Engineer: The surface in question is a mostly helical face of a DUF309 domain-containing protein from Desulfobulbales, where aromatic and aliphatic side chains lie among charged ones. A 66-residue minibinder covers it.

Target: MKNQLRFNPFTDRLSRDIRNELSSALALSLKEGSEKPVMTVAQQFLATEPAEIYVAYINERLHRYRKAIESISGKIDDPFLRSFMLWDLELFFEMHEVLEHDWYHATGETKLLLQALIRAAGVYIKLECDLQPQASKIAAKALPVLEAQHDTLAAYFPPERLIGALKSKSLTPPKLLTGY

Starting binder: MSREIENLIDRIIFMLEIGRFDDKEIEKLIRYIAKRFDLDEKEVKKLVKEENFDKLYEKMKEKAEQ

Modelled complex:
Amino acid sequence: MKNQLRFNPFTDRLSRDIRNELSSALALSLKEGSEKPVMTVAQQFLATEPAEIYVAYINERLHRYRKAIESISGKIDDPFLRSFMLWDLELFFEMHEVLEHDWYHATGETKLLLQALIRAAGVYIKLECDLQPQASKIAAKALPVLEAQHDTLAAYFPPERLIGALKSKSLTPPKLLTGY
Amino acid sequence: MSREIENLIDRIIFMLEIGRFDDKEIEKLIRYIAKRFDLDEKEVKKLVKEENFDKLYEKMKEKAEQ
Repeated sequence: MKNQLRFNPFTDRLSRDIRNELSSALALSLKEGSEKPVMTVAQQFLATEPAEIYVAYINERLHRYRKAIESISGKIDDPFLRSFMLWDLELFFEMHEVLEHDWYHATGETKLLLQALIRAAGVYIKLECDLQPQASKIAAKALPVLEAQHDTLAAYFPPERLIGALKSKSLTPPKLLTGY
Repeated sequence: MSREIENLIDRIIFMLEIGRFDDKEIEKLIRYIAKRFDLDEKEVKKLVKEENFDKLYEKMKEKAEQ
């Protein structure tokens, strides 16, 4: 029996529920400066004794979430820097949940750039699940805005790290702040 | 078109693109889109199932602009 389940929120309900609930809990954990929300959700799923693919996902996410909480909570007010820190932890779906409030209330060029960054994360959300056509459509929406705001990005990292990856649809997401 | 309506459309489309919703939420969302934007529910369902979100966005925007 080697028809293995994959963690895939686009085809598997439990994958989607875990991803969605953990991501919402991370947004709350970052706001409160506390691991309690993410641990509560993780423990609720783990208590059901799910298959290994779900346990592995939850534990790997908790590892990254602890790093995110330690580095961001109470320390980073700049939504762009927060975006790039989440990106470098490969927390792409979580970027949407964490940044929605900032995006909704933003105006002008800030709103456009936040929207483009959330879309850029969406490219990798799709690529991680082998959805290349959908990833290409999202990238086409994000790229003009990122290119137009090249100088704003340059204050944080060489913009080609992100723009180049989206154009090539590199399966390995770039590290923006660290460059590795 | 108002900023609030533009935000609503953009948010709906982005959430559909990234697969935010479960099956029950998708069915409720299809009915909501059809009612809120005066669109044919069967056409909205077709576009969502086909992942033709560019066309769905265009239809929602057209209706919002009267």

Analyst: Every structure and outcome here is predicted, and none is measured. Changes are to the binder, and each design is built on and compared with the incumbent, the best so far.

Engineer: Does binding survive R3E/D22G intact?

Analyst: Yes, and it is predicted to improve greatly, making this the incumbent. In helix 1, E3 gives up hydrogen bonds to the backbone of target H105 and A106, but removes a positive charge beside target K111. Loop residue G22 removes a negative charge near target D17. Either change may relieve repulsion.

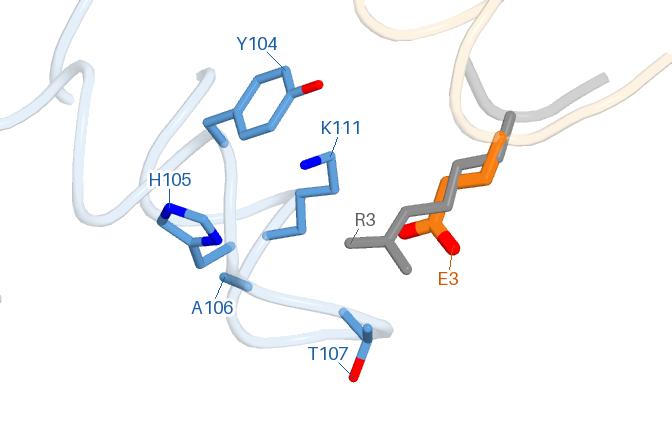
R3E near target A106, T107 and K111, with the old side chain gray, the new orange and target residues blue. Here and below, any dashes link polar atoms that lie close in one sampled model; the text counts only contacts that most of the models share.

Engineer: Characterise the binding outcome of I18W/R20S.

Analyst: Severely impaired binding is predicted. The incumbent's I18, ending helix 1, rests against target F93, H96 and I125, while its loop residue R20 pairs with target E97. No reliable pose emerges, so crowding and a lost salt bridge are only possible causes.

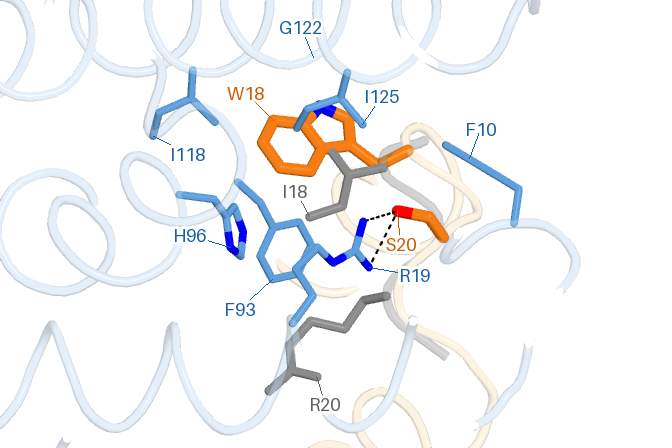
I18W/R20S with target F93, H96 and I125.

Engineer: Does N7L/R20Y lose or gain affinity against the incumbent?

Analyst: It loses much of its predicted affinity. In helix 1, L7 keeps target Y104 but loses target W103 and the hydrogen bond to target K111. Y20 lies against target F93 and H96 but cannot form the salt bridge to target E97. Both polar losses may matter.

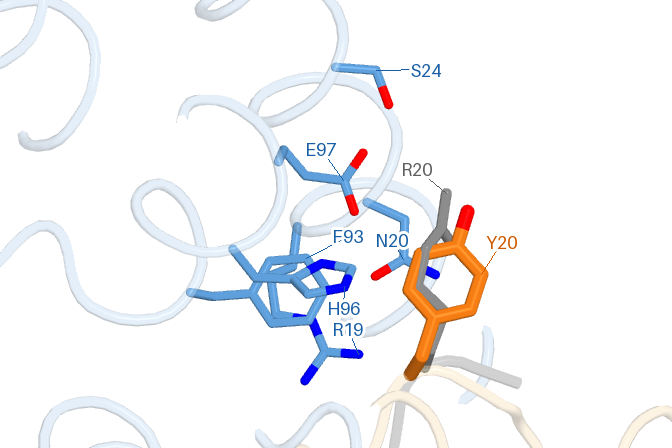
R20Y with target F93, H96 and E97.

Engineer: Is M15Q/E17M/R20K worth synthesizing for tighter binding?

Analyst: Likely yes: the predicted gain is large, and it becomes the incumbent. In helix 1, M17 trades salt bridges with target R119 and K141 for packing against target I118 and R119, while retaining target I138. That patch seems to suit a flexible nonpolar chain. However, no change is isolated: K20 keeps the bridge to target E97, and Q15 grazes target H96.

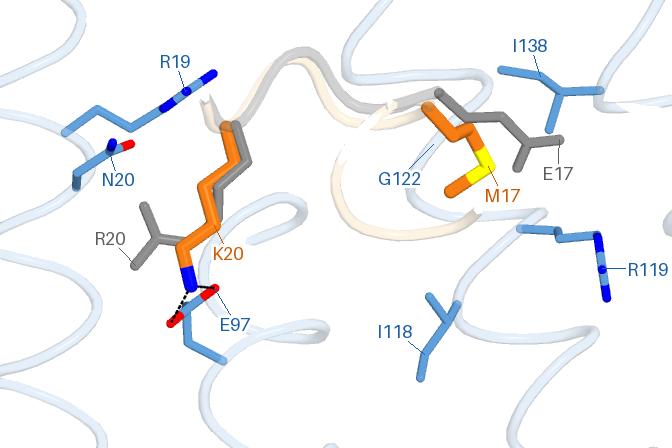
R20K/E17M with target E97, I118, R119 and I138.

Engineer: Does binding survive N7D/D10T/F14N intact?

Analyst: No, it is predicted to weaken. In helix 1, the incumbent's F14 spreads across target H96, W103, Q115, I118 and R119, a surface the small, polar N14 hardly reaches. That is a plausible cause, since D7 pairs with target K111 and T10 still meets target W103.

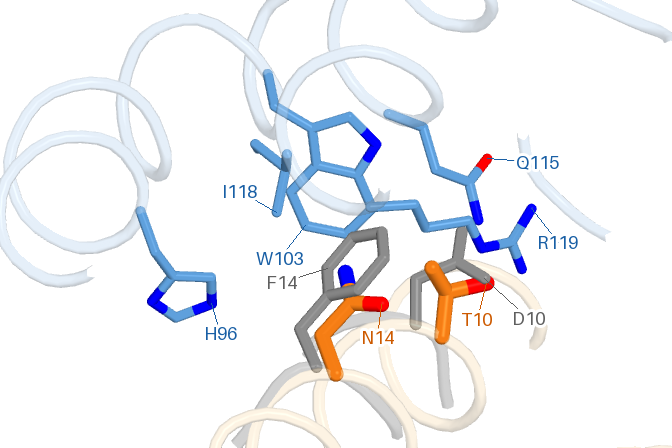
F14N/D10T with target W103, Q115, I118 and R119.

Engineer: Characterise the outcome of E3W/N7E/I18Y/F21W.

Analyst: Modelled binding is badly impaired. Y18 extends to target I118 and G122, but the pose shifts, E7 only skims target Y104, and binder R11 loses target E100, W103 and Y104. Neither new tryptophan finds substantial contact to compensate.

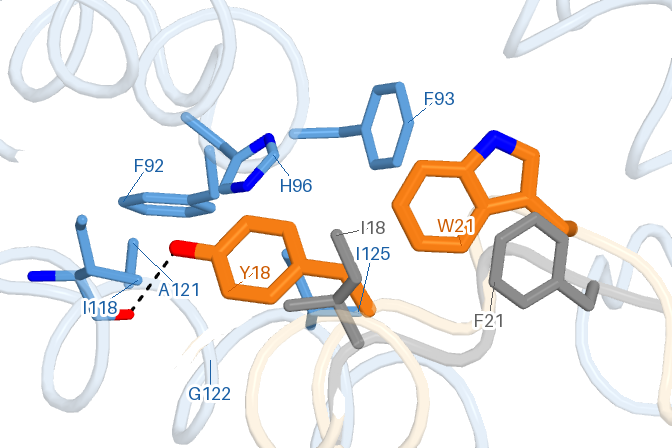
I18Y/F21W with target F93, I118 and G122.

Engineer: Does D10I/I18V/K24E/I26V lose or gain affinity?

Analyst: It gains predicted affinity and becomes the incumbent. I10 replaces a hydrogen bond to target Q115 with packing, and may suit the neighbouring ring of target W103 better than aspartate does. V18 keeps isoleucine's contacts, while E24 and V26, in helix 2, have no lasting target contact. The credit cannot be divided.

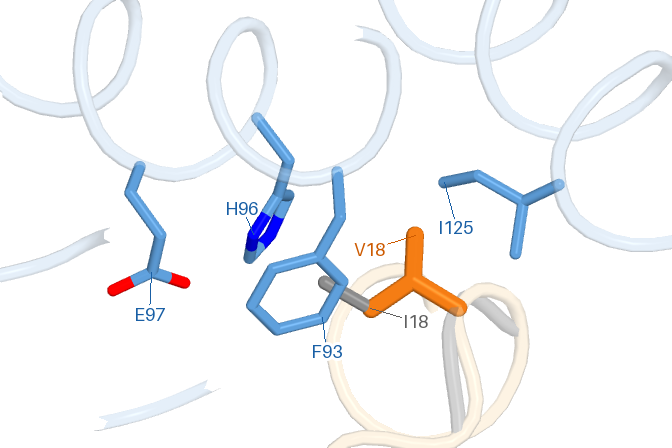
I18V with target F93, H96 and I125.

Engineer: Does binding survive N7E/G19D/G22W intact?

Analyst: No, predicted binding weakens sharply, with no dependable pose to explain it. In the incumbent, N7 hydrogen-bonds to target K111, and G19 makes a backbone hydrogen bond to target R19. Replacing both loop glycines might restrict a turn that needs their flexibility.

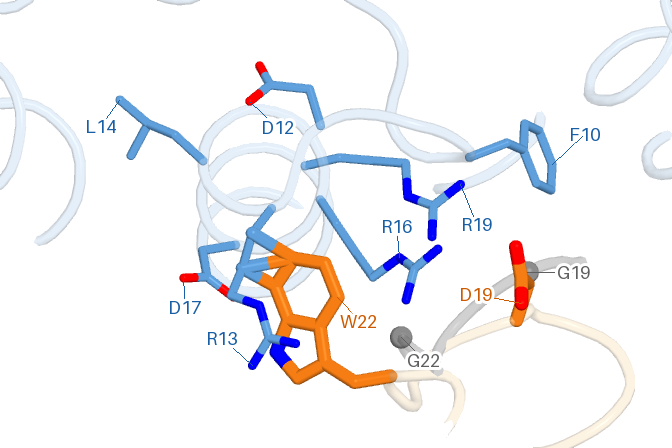
G19D/G22W with target R16, D17 and R19.

Engineer: Characterise the outcome of R11M/M17E/F21Y.

Analyst: Impaired binding is expected. M11 still lies against target W103 and Y104 but lacks the charge to pair with target E100. E17 gains a bridge to target K141 while surrendering methionine's packing. Either loss could contribute, whereas Y21 stays peripheral.

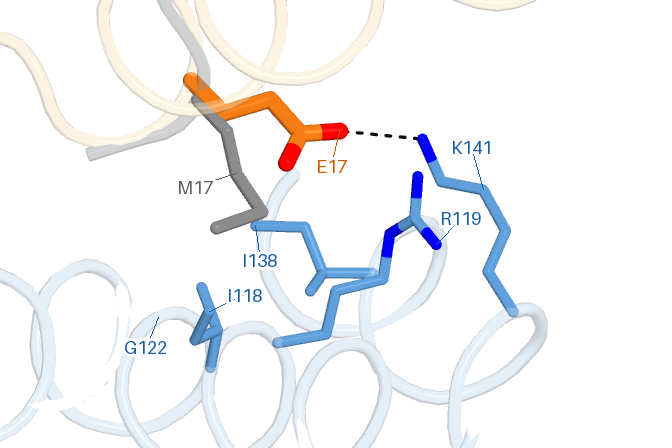
M17E with target I118, I138 and K141.

Engineer: Does M17E/V18I lose or gain affinity?

Analyst: It loses predicted affinity. I18 covers the same target side chains as valine, though without the backbone bond to target R19. E17 recovers bridges to target R119 and K141, but the outcome suggests these may be worth less than methionine's nonpolar contact.

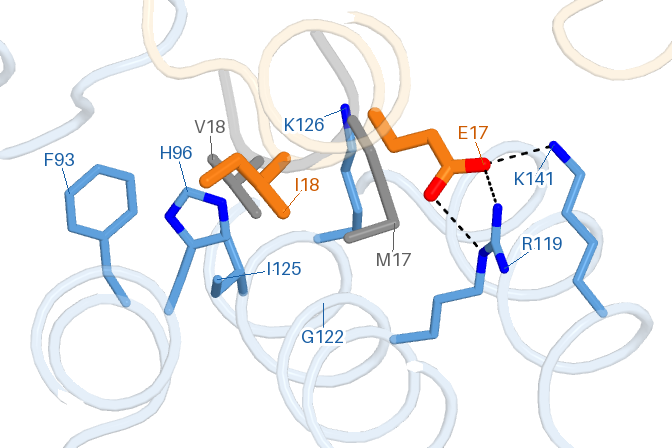
V18I/M17E with target F93, R119 and K141.

Engineer: Is I10K/F14R/K20Q worth synthesizing?

Analyst: No, it is predicted to bind far worse than the incumbent. The binder docks differently: R14 pairs with target E97 and E100, K10 leaves target W103 for target E100, and Q20 moves to target K126 and I138. The new positive charges may draw helix 1 toward the target's acids.

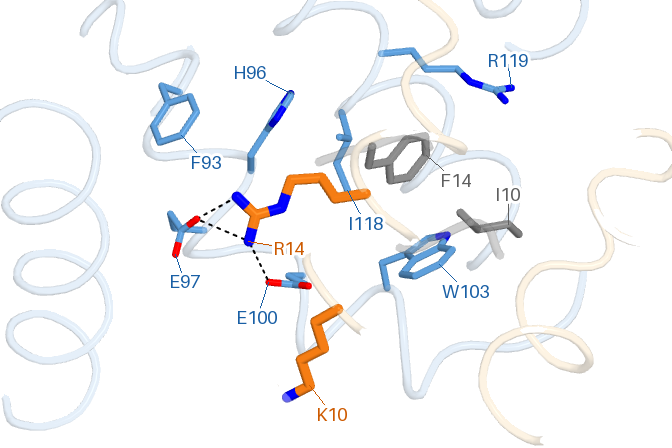
F14R/I10K with target E97, E100 and W103.

Engineer: Is N7D/I10D/M17E worth making if my goal is tighter binding?

Analyst: No, its modelled binding is far weaker. D7 pairs with target K111 but loses target Y104, D10 swaps packing against target Q115 for a hydrogen bond, and E17 pairs with target K141 but leaves target I118 and R119. Those bonds may not repay the cost of stripping water from carboxylates. Binder E50 also loses its backbone bond to target K137, and binder D54 its packing against target K141.

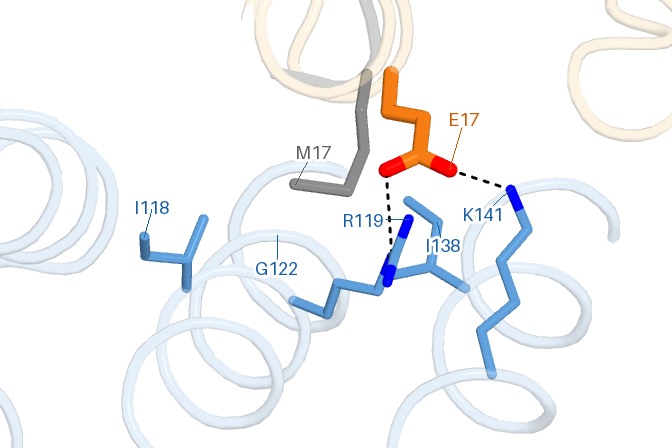
M17E with target I118, R119 and K141.

Engineer: Does binding survive V18W/E51S intact?

Analyst: No, it is predicted to weaken. W18 spreads onto target I118 and R119 as binder M17 loses them, suggesting competition for space. In a later loop, S51 hydrogen-bonds to target Q134 but forfeits the salt bridge to target K126.

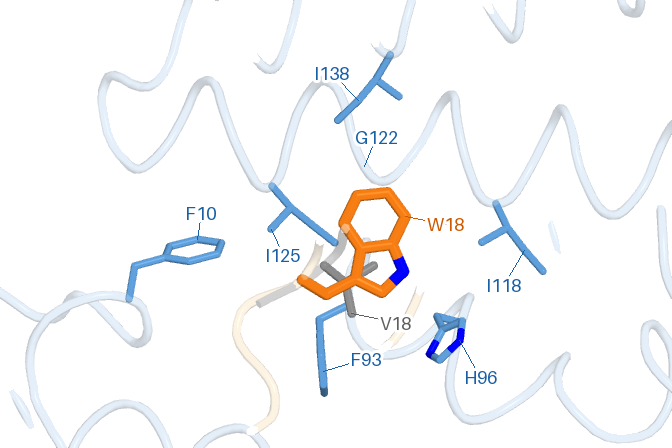
V18W with target F93, I118 and I138.

Engineer: Characterise the outcome of F21L/D23P/R31K/Y32F.

Analyst: Predicted binding is essentially unchanged, so the incumbent stays. L21 and P23 only brush target R16, and K31 and F32, in helix 2, remain off the interface, which probably explains the tolerance.

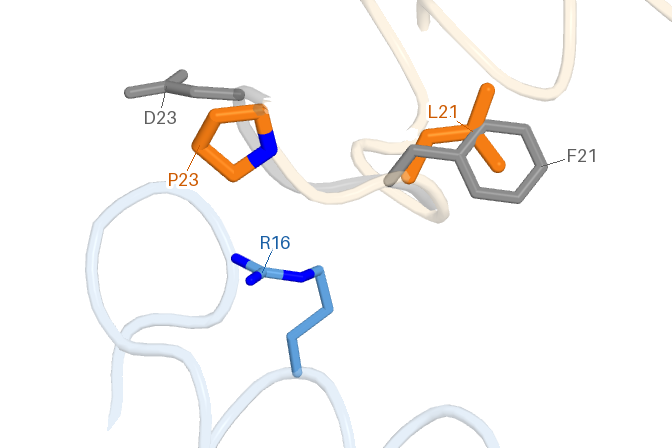
F21L/D23P with target R16.

Engineer: Does F14L/F21D/E51D lose or gain affinity?

Analyst: It loses heavily in the prediction. The pose shifts: L14 meets target E100 instead of target Q115, I118 and R119, and the shorter D51 no longer pairs with target K126. D21 remains marginal. Leucine may be a poor substitute for the flat ring, though its effect is not isolated.

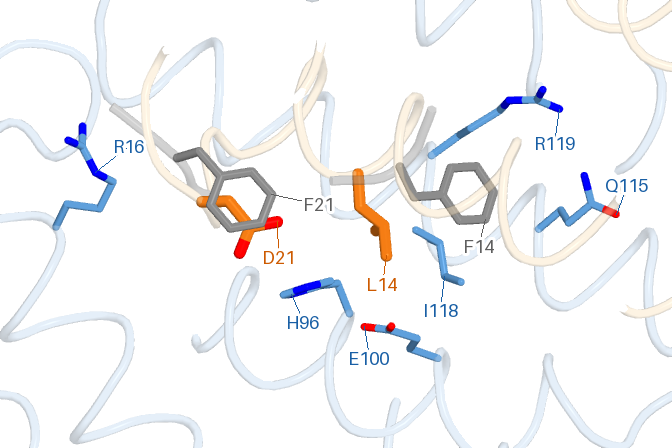
F14L/F21D with target R16, E100 and I118.

Engineer: Is I10S/M17Q worth synthesizing?

Analyst: No, much weaker binding is expected. S10 keeps target W103 but loses target Q115. Q17 retains only the backbone bond to target K126. Glutamine is about methionine's size, so nonpolar character may be what matters here.

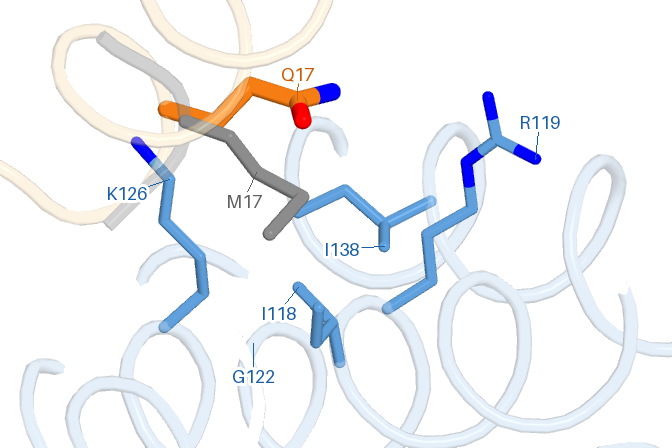
M17Q with target I118, K126 and I138.

Engineer: Does binding survive K20Q/F21E/E51T intact?

Analyst: No, modelled binding weakens greatly. E21 pairs with target R19 in a different pose, while Q20 loses target N20, F93 and E97, and T51 leaves the interface. The incumbent's salt bridges at 20 and 51 may help orient the binder.

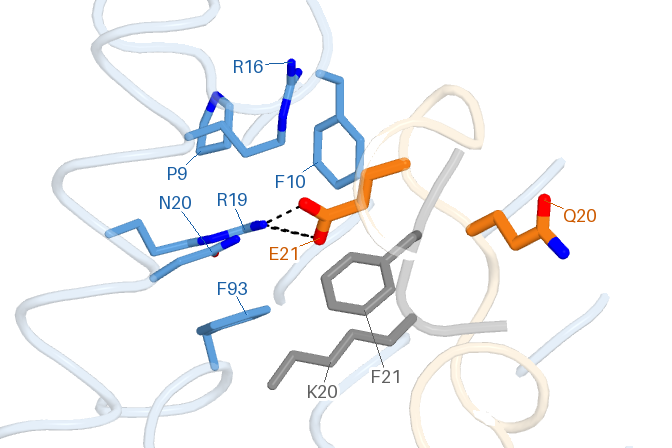
K20Q/F21E with target F10, R19 and N20, the old binder laid onto the new pose.

Engineer: Characterise the outcome of N7W/M17R/F21M.

Analyst: Impaired binding is predicted. R17 loses target I118 and puts positive charge beside target R119, probably causing repulsion. W7 leans on target W103 and K111 without asparagine's hydrogen bond, and M21 stays peripheral.

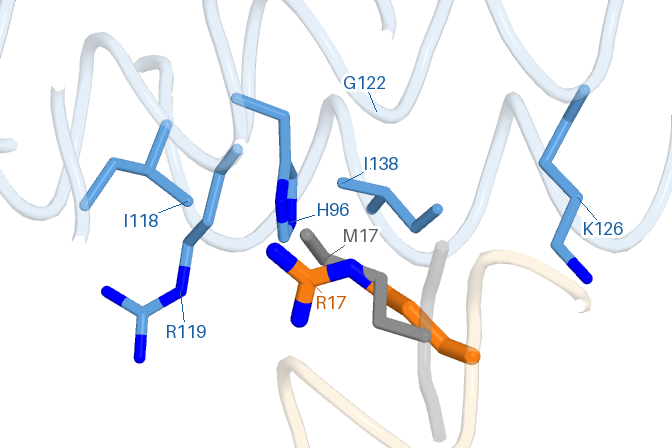
M17R with target I118, R119 and I138.

Engineer: Which design is best overall?

Analyst: The one carrying R3E/D10I/M15Q/E17M/I18V/R20K/D22G/K24E/I26V, predicted to bind far better than the start: MSEEIENLIIRIIFQLMVGKFGDEEVEKLIRYIAKRFDLDEKEVKKLVKEENFDKLYEKMKEKAEQ

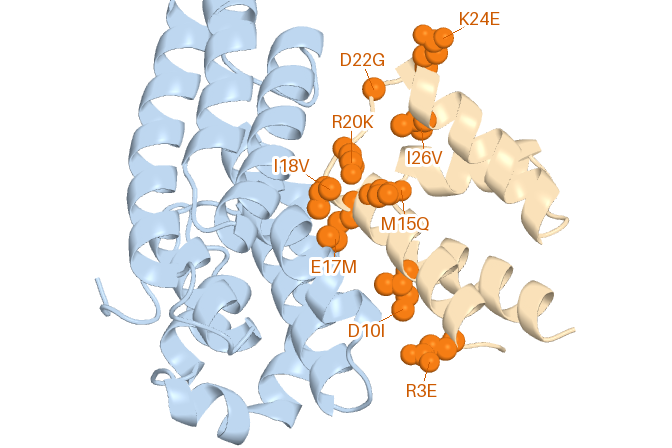
The final complex, target pale blue and binder pale orange, with side chains that differ from the start as orange spheres.

Engineer: What does this target want from a binder?

Analyst: The predictions favor a nonpolar face on helix 1: I10 against target W103, F14 and M17 over target I118 and R119, and a compact V18 beside target F93, H96 and I125. Around it they favor polar partners: binder N7 with target K111, binder R11 with target E100, binder K20 with target E97, and binder E51 and D54 with target K126 and K141. Glycines remain at binder 19 and 22.

Because the changes come in groups, individual preferences are inferences. Still, the predictions argue against polar replacements at binder 10, 14 and 17, bulky aromatics at 18, losing the positive charge at 20, and placing like charges together.